Phasin domain-containing protein minibinder: sequence changes and computed binding

The target is a phasin domain-containing protein from Gammaproteobacteria incertae sedis; the sequence may be one domain of it.

Target sequence: MKDPKANLELFKEFGINGYESMRSLAEINLRTWEQLLEKQMNAFGLLVDTGIEQLSVSSKTSDPKELLSSQIALSKTFGESLAGSSRDAVNLATQASNEYRSWLESGISTFNSKVKAAADEVMKS

Starting binder, 65 residues: SSPFEQQESTNIGMALLVRMFLAKANGDEEKLEETKRMFREHVEHMPASPKIIEQNISIRDRILA

Backbone model:
Amino acid sequence: MKDPKANLELFKEFGINGYESMRSLAEINLRTWEQLLEKQMNAFGLLVDTGIEQLSVSSKTSDPKELLSSQIALSKTFGESLAGSSRDAVNLATQASNEYRSWLESGISTFNSKVKAAADEVMKS
Amino acid sequence: SSPFEQQESTNIGMALLVRMFLAKANGDEEKLEETKRMFREHVEHMPASPKIIEQNISIRDRILA
């Protein structure tokens, strides 16, 4: 029969490794979120620049109907950009949830392997 | 701050910038000045990386140029 202290130390090591894995996953997810947000802001800025140029072209016309049409088109373009950013946020949240589940499954697999190794040593004796 | 707080903060910033752009495009000076104040207060308190804050400020400056 193997030393009960050795089994306790395996459980402690699993707990410590699980903590460090959870912390590492949280740090990776935070950087991923920040990078995605930076890309969204960059894309949004390019759309604003396009809108600014279009407004400049429209301000050179005296036709109020054309100016109103341009403002409506720009408003629609900005609305679609905001909707796209919202969909990207949902997709990122889904991906982060999947990564968390994968981390848990890996931790459970590691725990089971350590328990199996301990059980195998007991059976040798 | 949580990733959801950062996304919400970024969405609010973009919404304020859209409102600012439309106010300037429509010549609505009262709404423009109100939105500039709201944007300044938002940027001062937004839970975001320095780069995202810089991007928000850069876009405002281009709108107002």

Every structure, contact and binding outcome described here is a model prediction, not a laboratory measurement.

The first candidate carries two swaps in the binder's helix 3, N56L and I59L. In the starting design, the first parent, N56 only comes near the target's M41, while I59 packs against the target's F44, G45 and V48. Computed binding goes down, and the parent stays. The model gives no dependable placement for either new leucine, so the contacts don't explain the drop. Isoleucine and leucine are both nonpolar and similar in size, so polarity is not an obvious cause.

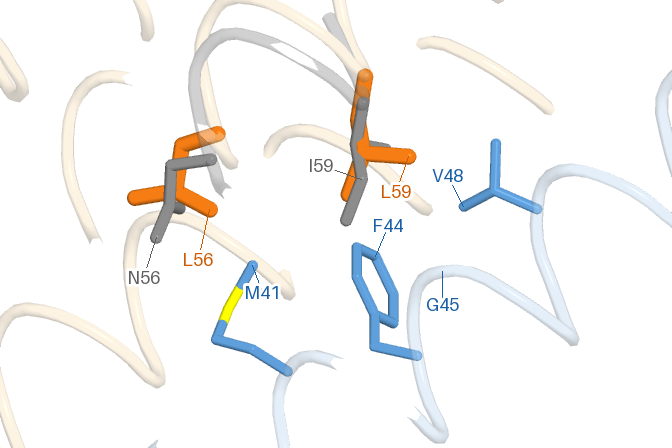
Close-up of I59L and N56L, with the old side chains gray, the new ones orange and the target's M41, F44, G45 and V48 blue. In every panel, a dashed line is a polar contact in that particular model; a bond that most other predictions lack is treated as absent in the text.

The next candidate has M14K and L22F, both in the binder's helix 1. M14 packs against the target's M41, F44 and L82; L22 sits near the target's S75 with little real contact. Computed binding goes up by a large margin, and this candidate becomes the parent. K14 keeps all three of M14's contacts and adds H-bonds to the target's Q40 and S85. F22 now packs on the target's Q71, L74, S75 and F78. A likely reason is that lysine adds polar contacts while the larger phenylalanine fills more space, but the two gains can't be separated.

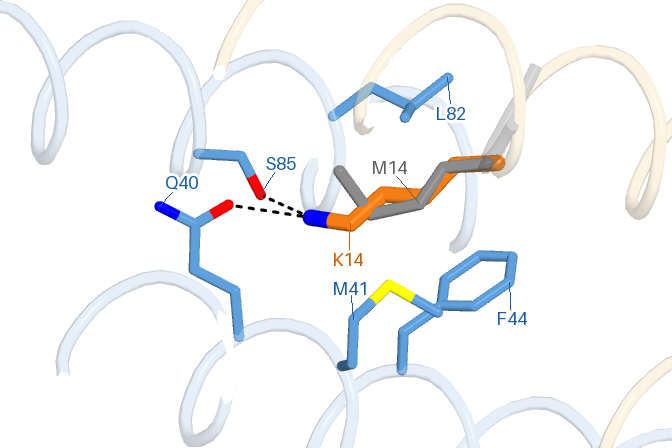
Close-up of M14K with the target's Q40, M41, F44, L82 and S85.

Two more helix 1 swaps follow, N11Q and F21L. N11 lies close to the target's L82, S85 and S86 without firm contact, and F21 packs on the target's G51, I52, L55, L74 and F78. Again computed binding goes up a lot, and both swaps are carried forward in the new parent. Q11 packs on L82, H-bonds to its backbone and H-bonds to S86. L21 gives up L74 but keeps its other contacts, while the binder's F22 and A25 both gain contact with L55. The H-bonds of Q7 and K14 to the target's Q40 are lost. Perhaps the longer Q11 reaches polar groups that N11 could not, though neither swap is tested alone.

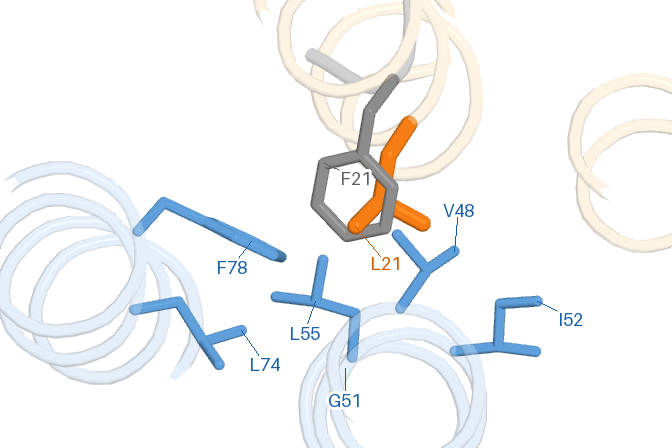
Close-up of F21L with the target's V48, G51, I52, L55, L74 and F78.

P3S and R62K come next, at the start of helix 1 and in helix 3. P3 packs on the target's W33. R62 forms a salt bridge with the target's D49, packs on it, and H-bonds to the backbone of G45. Computed binding stays about level, so the parent is kept. S3 still touches W33, and K62 holds the salt bridge but loses the other R62 contacts. The retained positive charge probably helps K62 stand in for arginine.

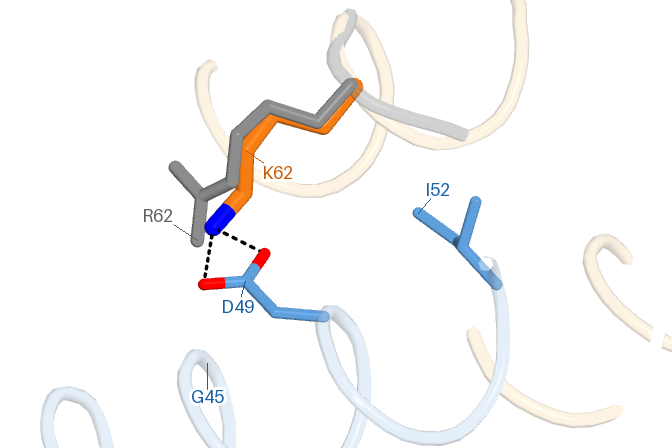
Close-up of R62K with the target's G45, D49 and I52.

Another candidate pairs K51R with Q55L in helix 3. K51 packs on the target's E38; Q55 packs on the target's M41 and H-bonds to the backbone of E38. Computed binding hardly moves, and the parent stays. R51 keeps the E38 contact with the same charge. L55 loses the H-bond but packs on M41 and N42, and this added nonpolar contact may offset the loss.

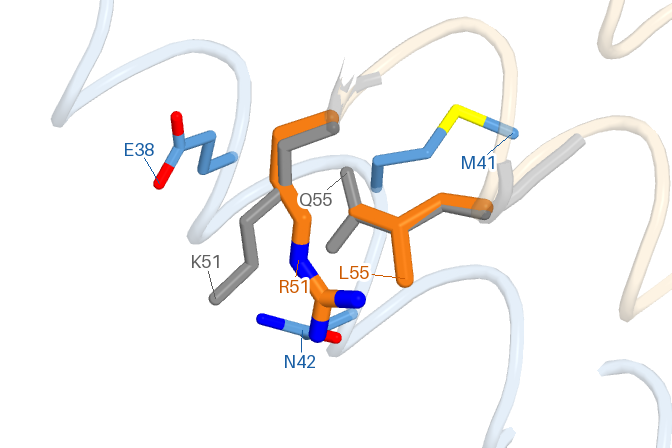
Close-up of Q55L and K51R with the target's E38, M41 and N42.

K14L is then combined with N56F. K14 packs on the target's M41, F44 and L82 and H-bonds to S85, while N56 merely approaches M41. Computed binding goes down sharply; neither swap is kept. L14 retains M41 and F44 but loses L82 and the H-bond. F56 does pack on M41, yet Q7 loses the target's A89 and Q11 loses both its H-bonds. Leucine cannot replace lysine's polar contact, which may be part of the cause.

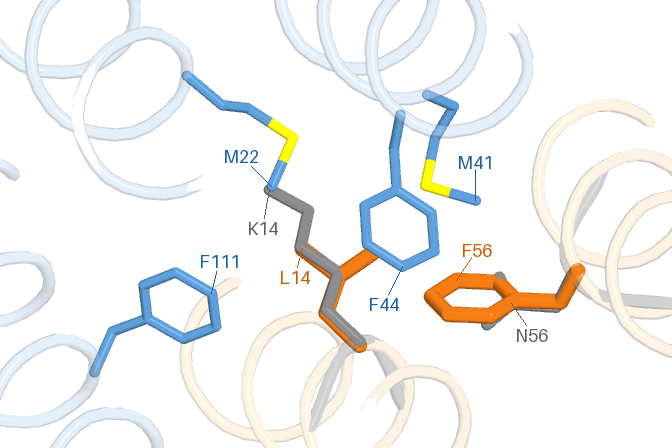
Close-up of K14L and N56F, the old binder laid onto the new pose, with the target's M22, M41, F44 and F111.

In L21D plus N26Q, both changes are in helix 1. L21 packs on the target's G51, I52, L55 and F78, and N26 H-bonds to the target's Q71. Computed binding goes down a lot, leaving the parent in place. The model finds no reliable docked arrangement, so new contacts can't be read. A charged aspartate is a poor match for L21's largely nonpolar surroundings, which may contribute.

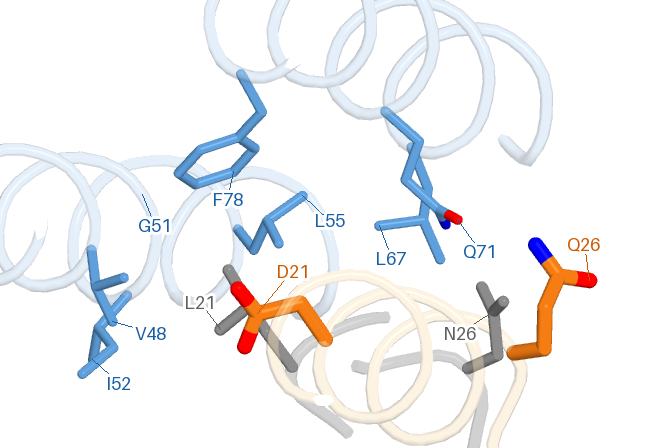
Close-up of L21D and N26Q, the variant laid onto the earlier design's pose, with the target's V48, G51, I52, L55, L67, Q71 and F78.

The following candidate has Q7R and Q11G. Q7 packs on the target's L37 and A89; Q11 packs on L82, H-bonds to its backbone and H-bonds to S86. Computed binding goes down, and the parent holds. R7 packs on W33 instead, while G11 makes only loose approaches to L82, S85 and A89. There are scattered gains, including an H-bond from the binder's P3 backbone to W33, but F22 loses Q71 and S75. Glycine has no side chain to make Q11's H-bonds, a plausible part of the loss.

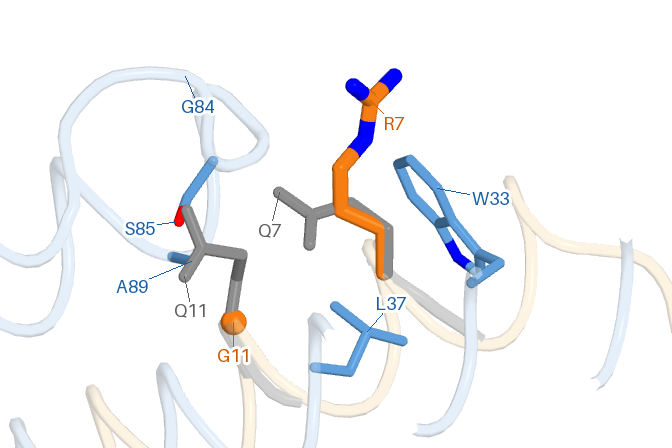
Close-up of Q7R and Q11G, the old binder laid onto the new pose, with the target's W33, L37, G84, S85 and A89.

Q11M and F22I are tried together. Q11 has the L82 and S86 contacts just described, and F22 packs on the target's L55, Q71, L74, S75 and F78. Here computed binding goes down steeply, and the parent is unchanged. The binder shifts on the target: M11 packs on the target's Y100, I22 has no lasting contact, and N26 loses its H-bond to Q71. Methionine lacks glutamine's amide and isoleucine lacks an aromatic ring, so both swaps may matter.

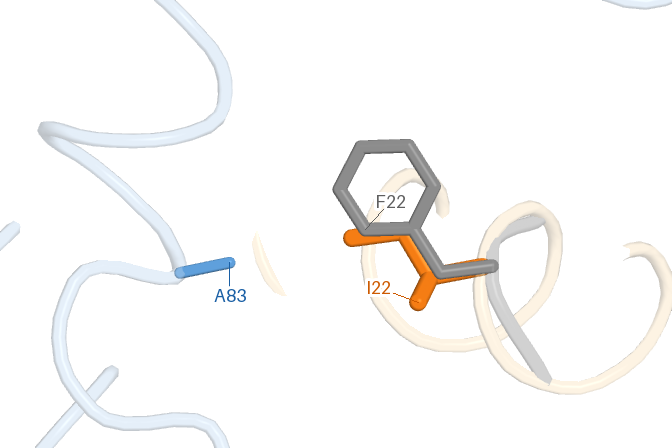
Close-up of F22I, the old binder laid onto the new pose, with the target's A83.

Q11I now appears with N56W. Q11 again starts with its L82 and S86 contacts, and N56 with only a near approach to M41. Computed binding goes down, and neither swap is carried on. I11 stays near L82 and S86 without firm contact. W56 packs on M41, and the binder's S49 and K51 gain polar contacts with E34 and E38, but K14 loses M41, Q55 loses its H-bond and I59 loses F44. Isoleucine's lack of H-bonding groups in its side chain is one likely factor.

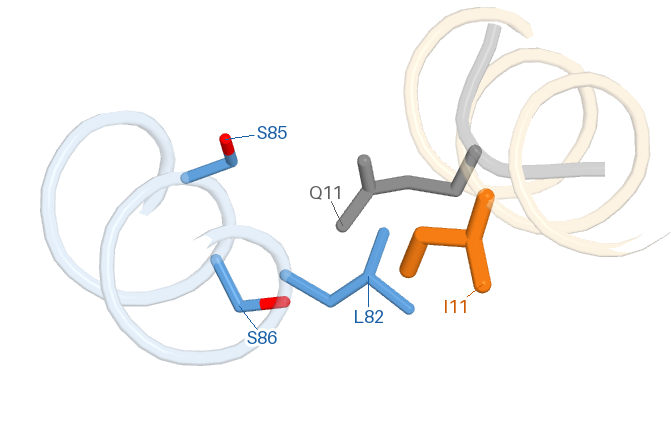
Close-up of Q11I with the target's L82, S85 and S86.

Q7F is paired with P47S. Q7 packs on the target's L37 and A89; P47, in a loop, has no steady target contact. Computed binding goes down greatly, so the parent remains. No trustworthy placement emerges for the changed binder, and the contacts leave the cause open.

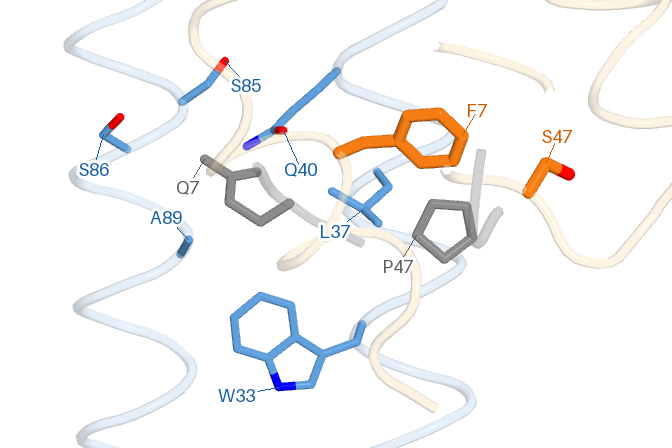
Close-up of Q7F and P47S, the variant laid onto the earlier design's pose, with the target's W33, L37, Q40, S85, S86 and A89.

Q6A and N26D are both helix 1 swaps. Q6 lies near the target's L30, E34 and L37 with little contact, and N26 H-bonds to Q71. Computed binding goes down by a wide margin; the parent is retained. The docked arrangement is uncertain. Aspartate brings a negative charge in place of asparagine's neutral amide, which might disturb the polar contact, but Q6A could also contribute.

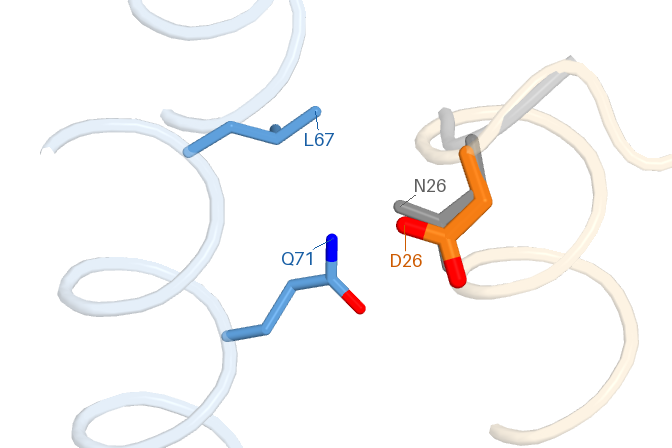
Close-up of N26D, the variant laid onto the earlier design's pose, with the target's L67 and Q71.

With Q7N and L21I, Q7 starts from contacts with the target's L37 and A89, and L21 from G51, I52, L55 and F78. Computed binding goes down, and the parent stands. N7 packs on W33 and A89. I21 holds F78 and picks up V48, but loses G51, I52 and L55, while A25 also loses L55. Isoleucine is as nonpolar as leucine, so its different shape may be what fits less well.

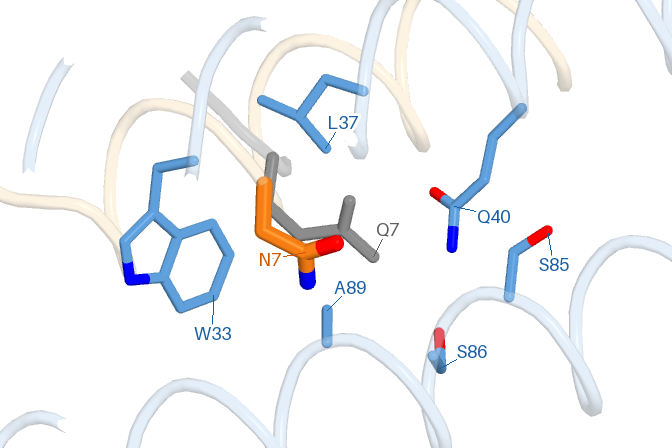
Close-up of Q7N with the target's W33, L37, Q40, S85, S86 and A89.

I52T and R62I both fall in helix 3. I52 packs on the target's L37 and E38; R62 has its D49 salt bridge and packing, plus the H-bond to G45's backbone. Computed binding goes down heavily, and the parent is kept. The model commits to no clear pose. Isoleucine cannot form R62's salt bridge, a probable contribution, though I52T changes a nonpolar contact too.

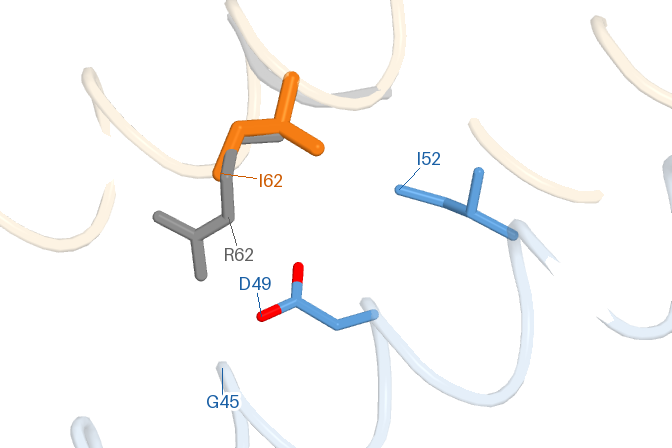
Close-up of R62I, the variant laid onto the earlier design's pose, with the target's G45, D49 and I52.

K14H joins Q55Y in the next candidate. K14 packs on the target's M41, F44 and L82 and H-bonds to S85; Q55 packs on M41 and H-bonds to E38's backbone. Computed binding goes down strongly, with no change of parent. The binder shifts. H14 keeps only F44, and Y55 packs on M41 and H-bonds to its backbone. Q11 loses its H-bond to L82's backbone and I52 loses E38. Histidine's shorter side chain may not reproduce lysine's reach.

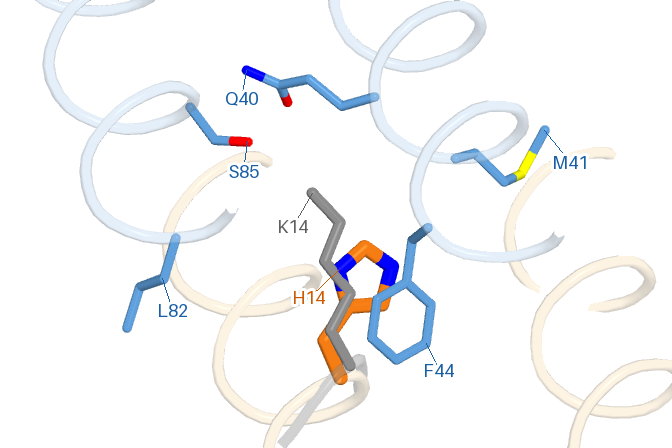
Close-up of K14H with the target's Q40, M41, F44, L82 and S85.

A25N and S49A change helix 1 and a loop. A25 packs on the target's L55, while S49 only comes near E38. Computed binding goes down substantially, and the parent persists. No new contacts can be read with confidence. Asparagine is larger and more polar than alanine, so it may suit the site beside L55 poorly.

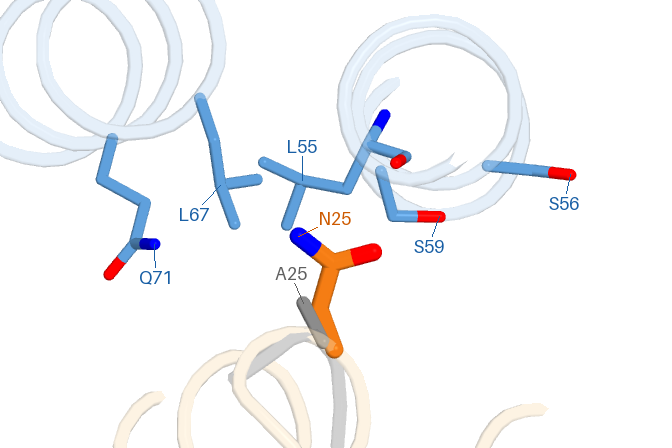
Close-up of A25N, the variant laid onto the earlier design's pose, with the target's L55, S56, S59, L67 and Q71.

L21S is tested alongside N56W. L21 packs on the target's G51, I52, L55 and F78; N56 has its loose approach to M41. Computed binding goes down markedly, and both swaps are dropped. The predicted placement is unreliable. Serine is smaller and more polar than leucine, which probably weakens the nonpolar contact, but N56W is present as well.

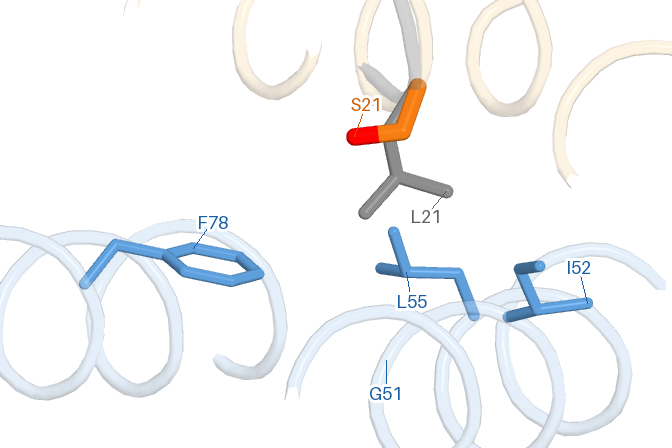
Close-up of L21S, the variant laid onto the earlier design's pose, with the target's G51, I52, L55 and F78.

A25S comes with Q55N. A25 packs on L55, and Q55 packs on M41 and H-bonds to E38's backbone. Computed binding goes down by a large amount, so the parent continues. Again the model offers no firm pose. Serine adds polarity beside L55, and asparagine is shorter than glutamine; either could contribute.

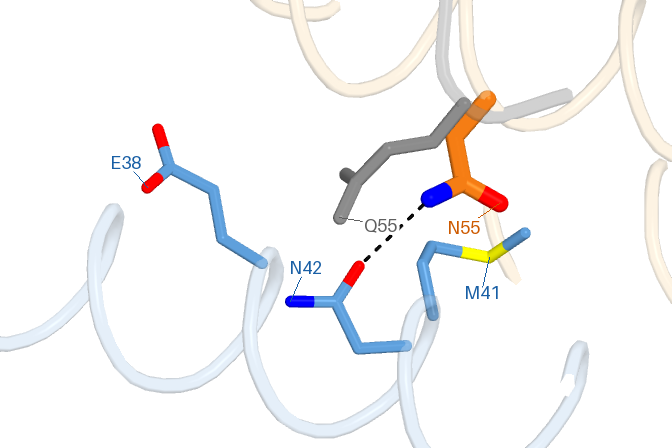
Close-up of Q55N with the target's E38, M41 and N42.

L21F and F22L exchange the residue types at two neighboring positions in helix 1. L21 packs on the target's G51, I52, L55 and F78; F22 packs on L55, Q71, L74, S75 and F78. Computed binding goes down a great deal, and the parent keeps its place. F21 holds all of L21's contacts and adds L74, but L22 merely approaches Q71 and S75. The smaller leucine at 22 probably fills that site less well.

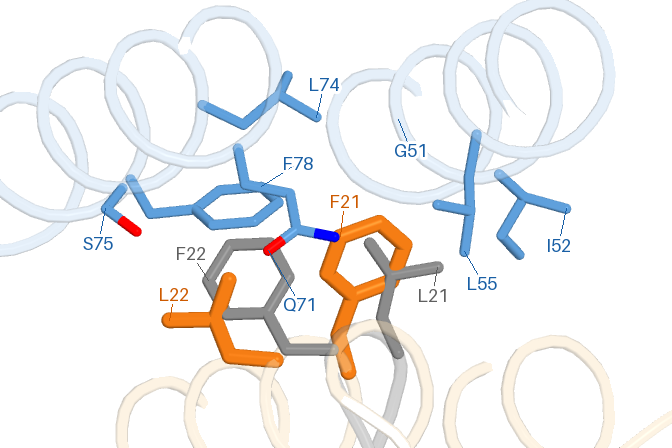
Close-up of L21F and F22L with the target's G51, I52, L55, Q71, L74, S75 and F78.

The best design is therefore the parent formed by adding N11Q and F21L to M14K and L22F. Its computed binding is far above that of the starting design, and its predicted interface is confident.

Final binder: SSPFEQQESTQIGKALLVRMLFAKANGDEEKLEETKRMFREHVEHMPASPKIIEQNISIRDRILA

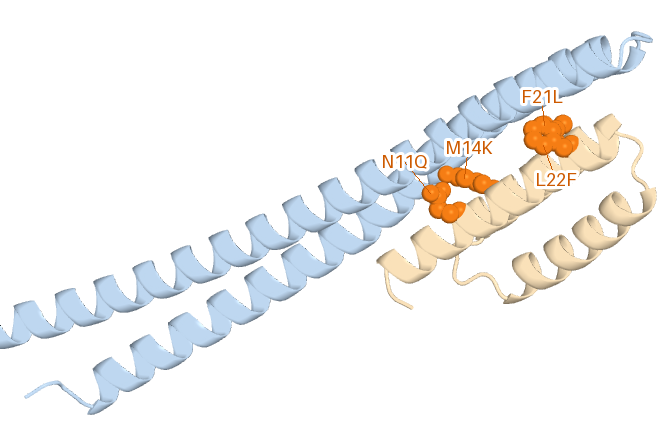
The whole final complex, with the target pale blue, the binder pale orange and the side chains that differ from the start shown as orange spheres.

What this target wants, according to the predictions, is a binder with two helices that combine nonpolar packing with a few well-placed polar groups. In helix 1, position 22 favors phenylalanine against the target's L55, Q71, L74, S75 and F78; leucine and isoleucine both lose contact there. Position 21 favors leucine beside G51, I52, L55 and F78. Aspartate, serine, isoleucine and phenylalanine all appear in weaker candidates, though always with another swap.

Position 14 favors lysine, which packs on M41, F44 and L82 while reaching S85. Position 11 favors glutamine, which contacts L82 and S86; glycine, methionine and isoleucine all lose its H-bonds. At position 7, glutamine is the safer choice over arginine, asparagine or phenylalanine. Small, nonpolar A25 and the amide of N26 are also worth keeping, although their swaps are never tested alone.

In helix 3, position 62 appears to need a positive charge facing D49: lysine is tolerated, while isoleucine appears in a much weaker candidate. Position 51 accepts either lysine or arginine near E38. Position 55 tolerates leucine as well as glutamine, so its H-bond does not look essential; tyrosine and asparagine appear only in weaker pairs. I52 and I59 are best left nonpolar, and even I59L is doubtful.

Avoid assuming that more contact is always better. Leucine, phenylalanine and tryptophan at position 56 all accompany losses, even where a new M41 contact forms, but their partners prevent a firm verdict. F4, L17, V18 and I63 also line the predicted interface; with no swaps tried there, their preferences remain open.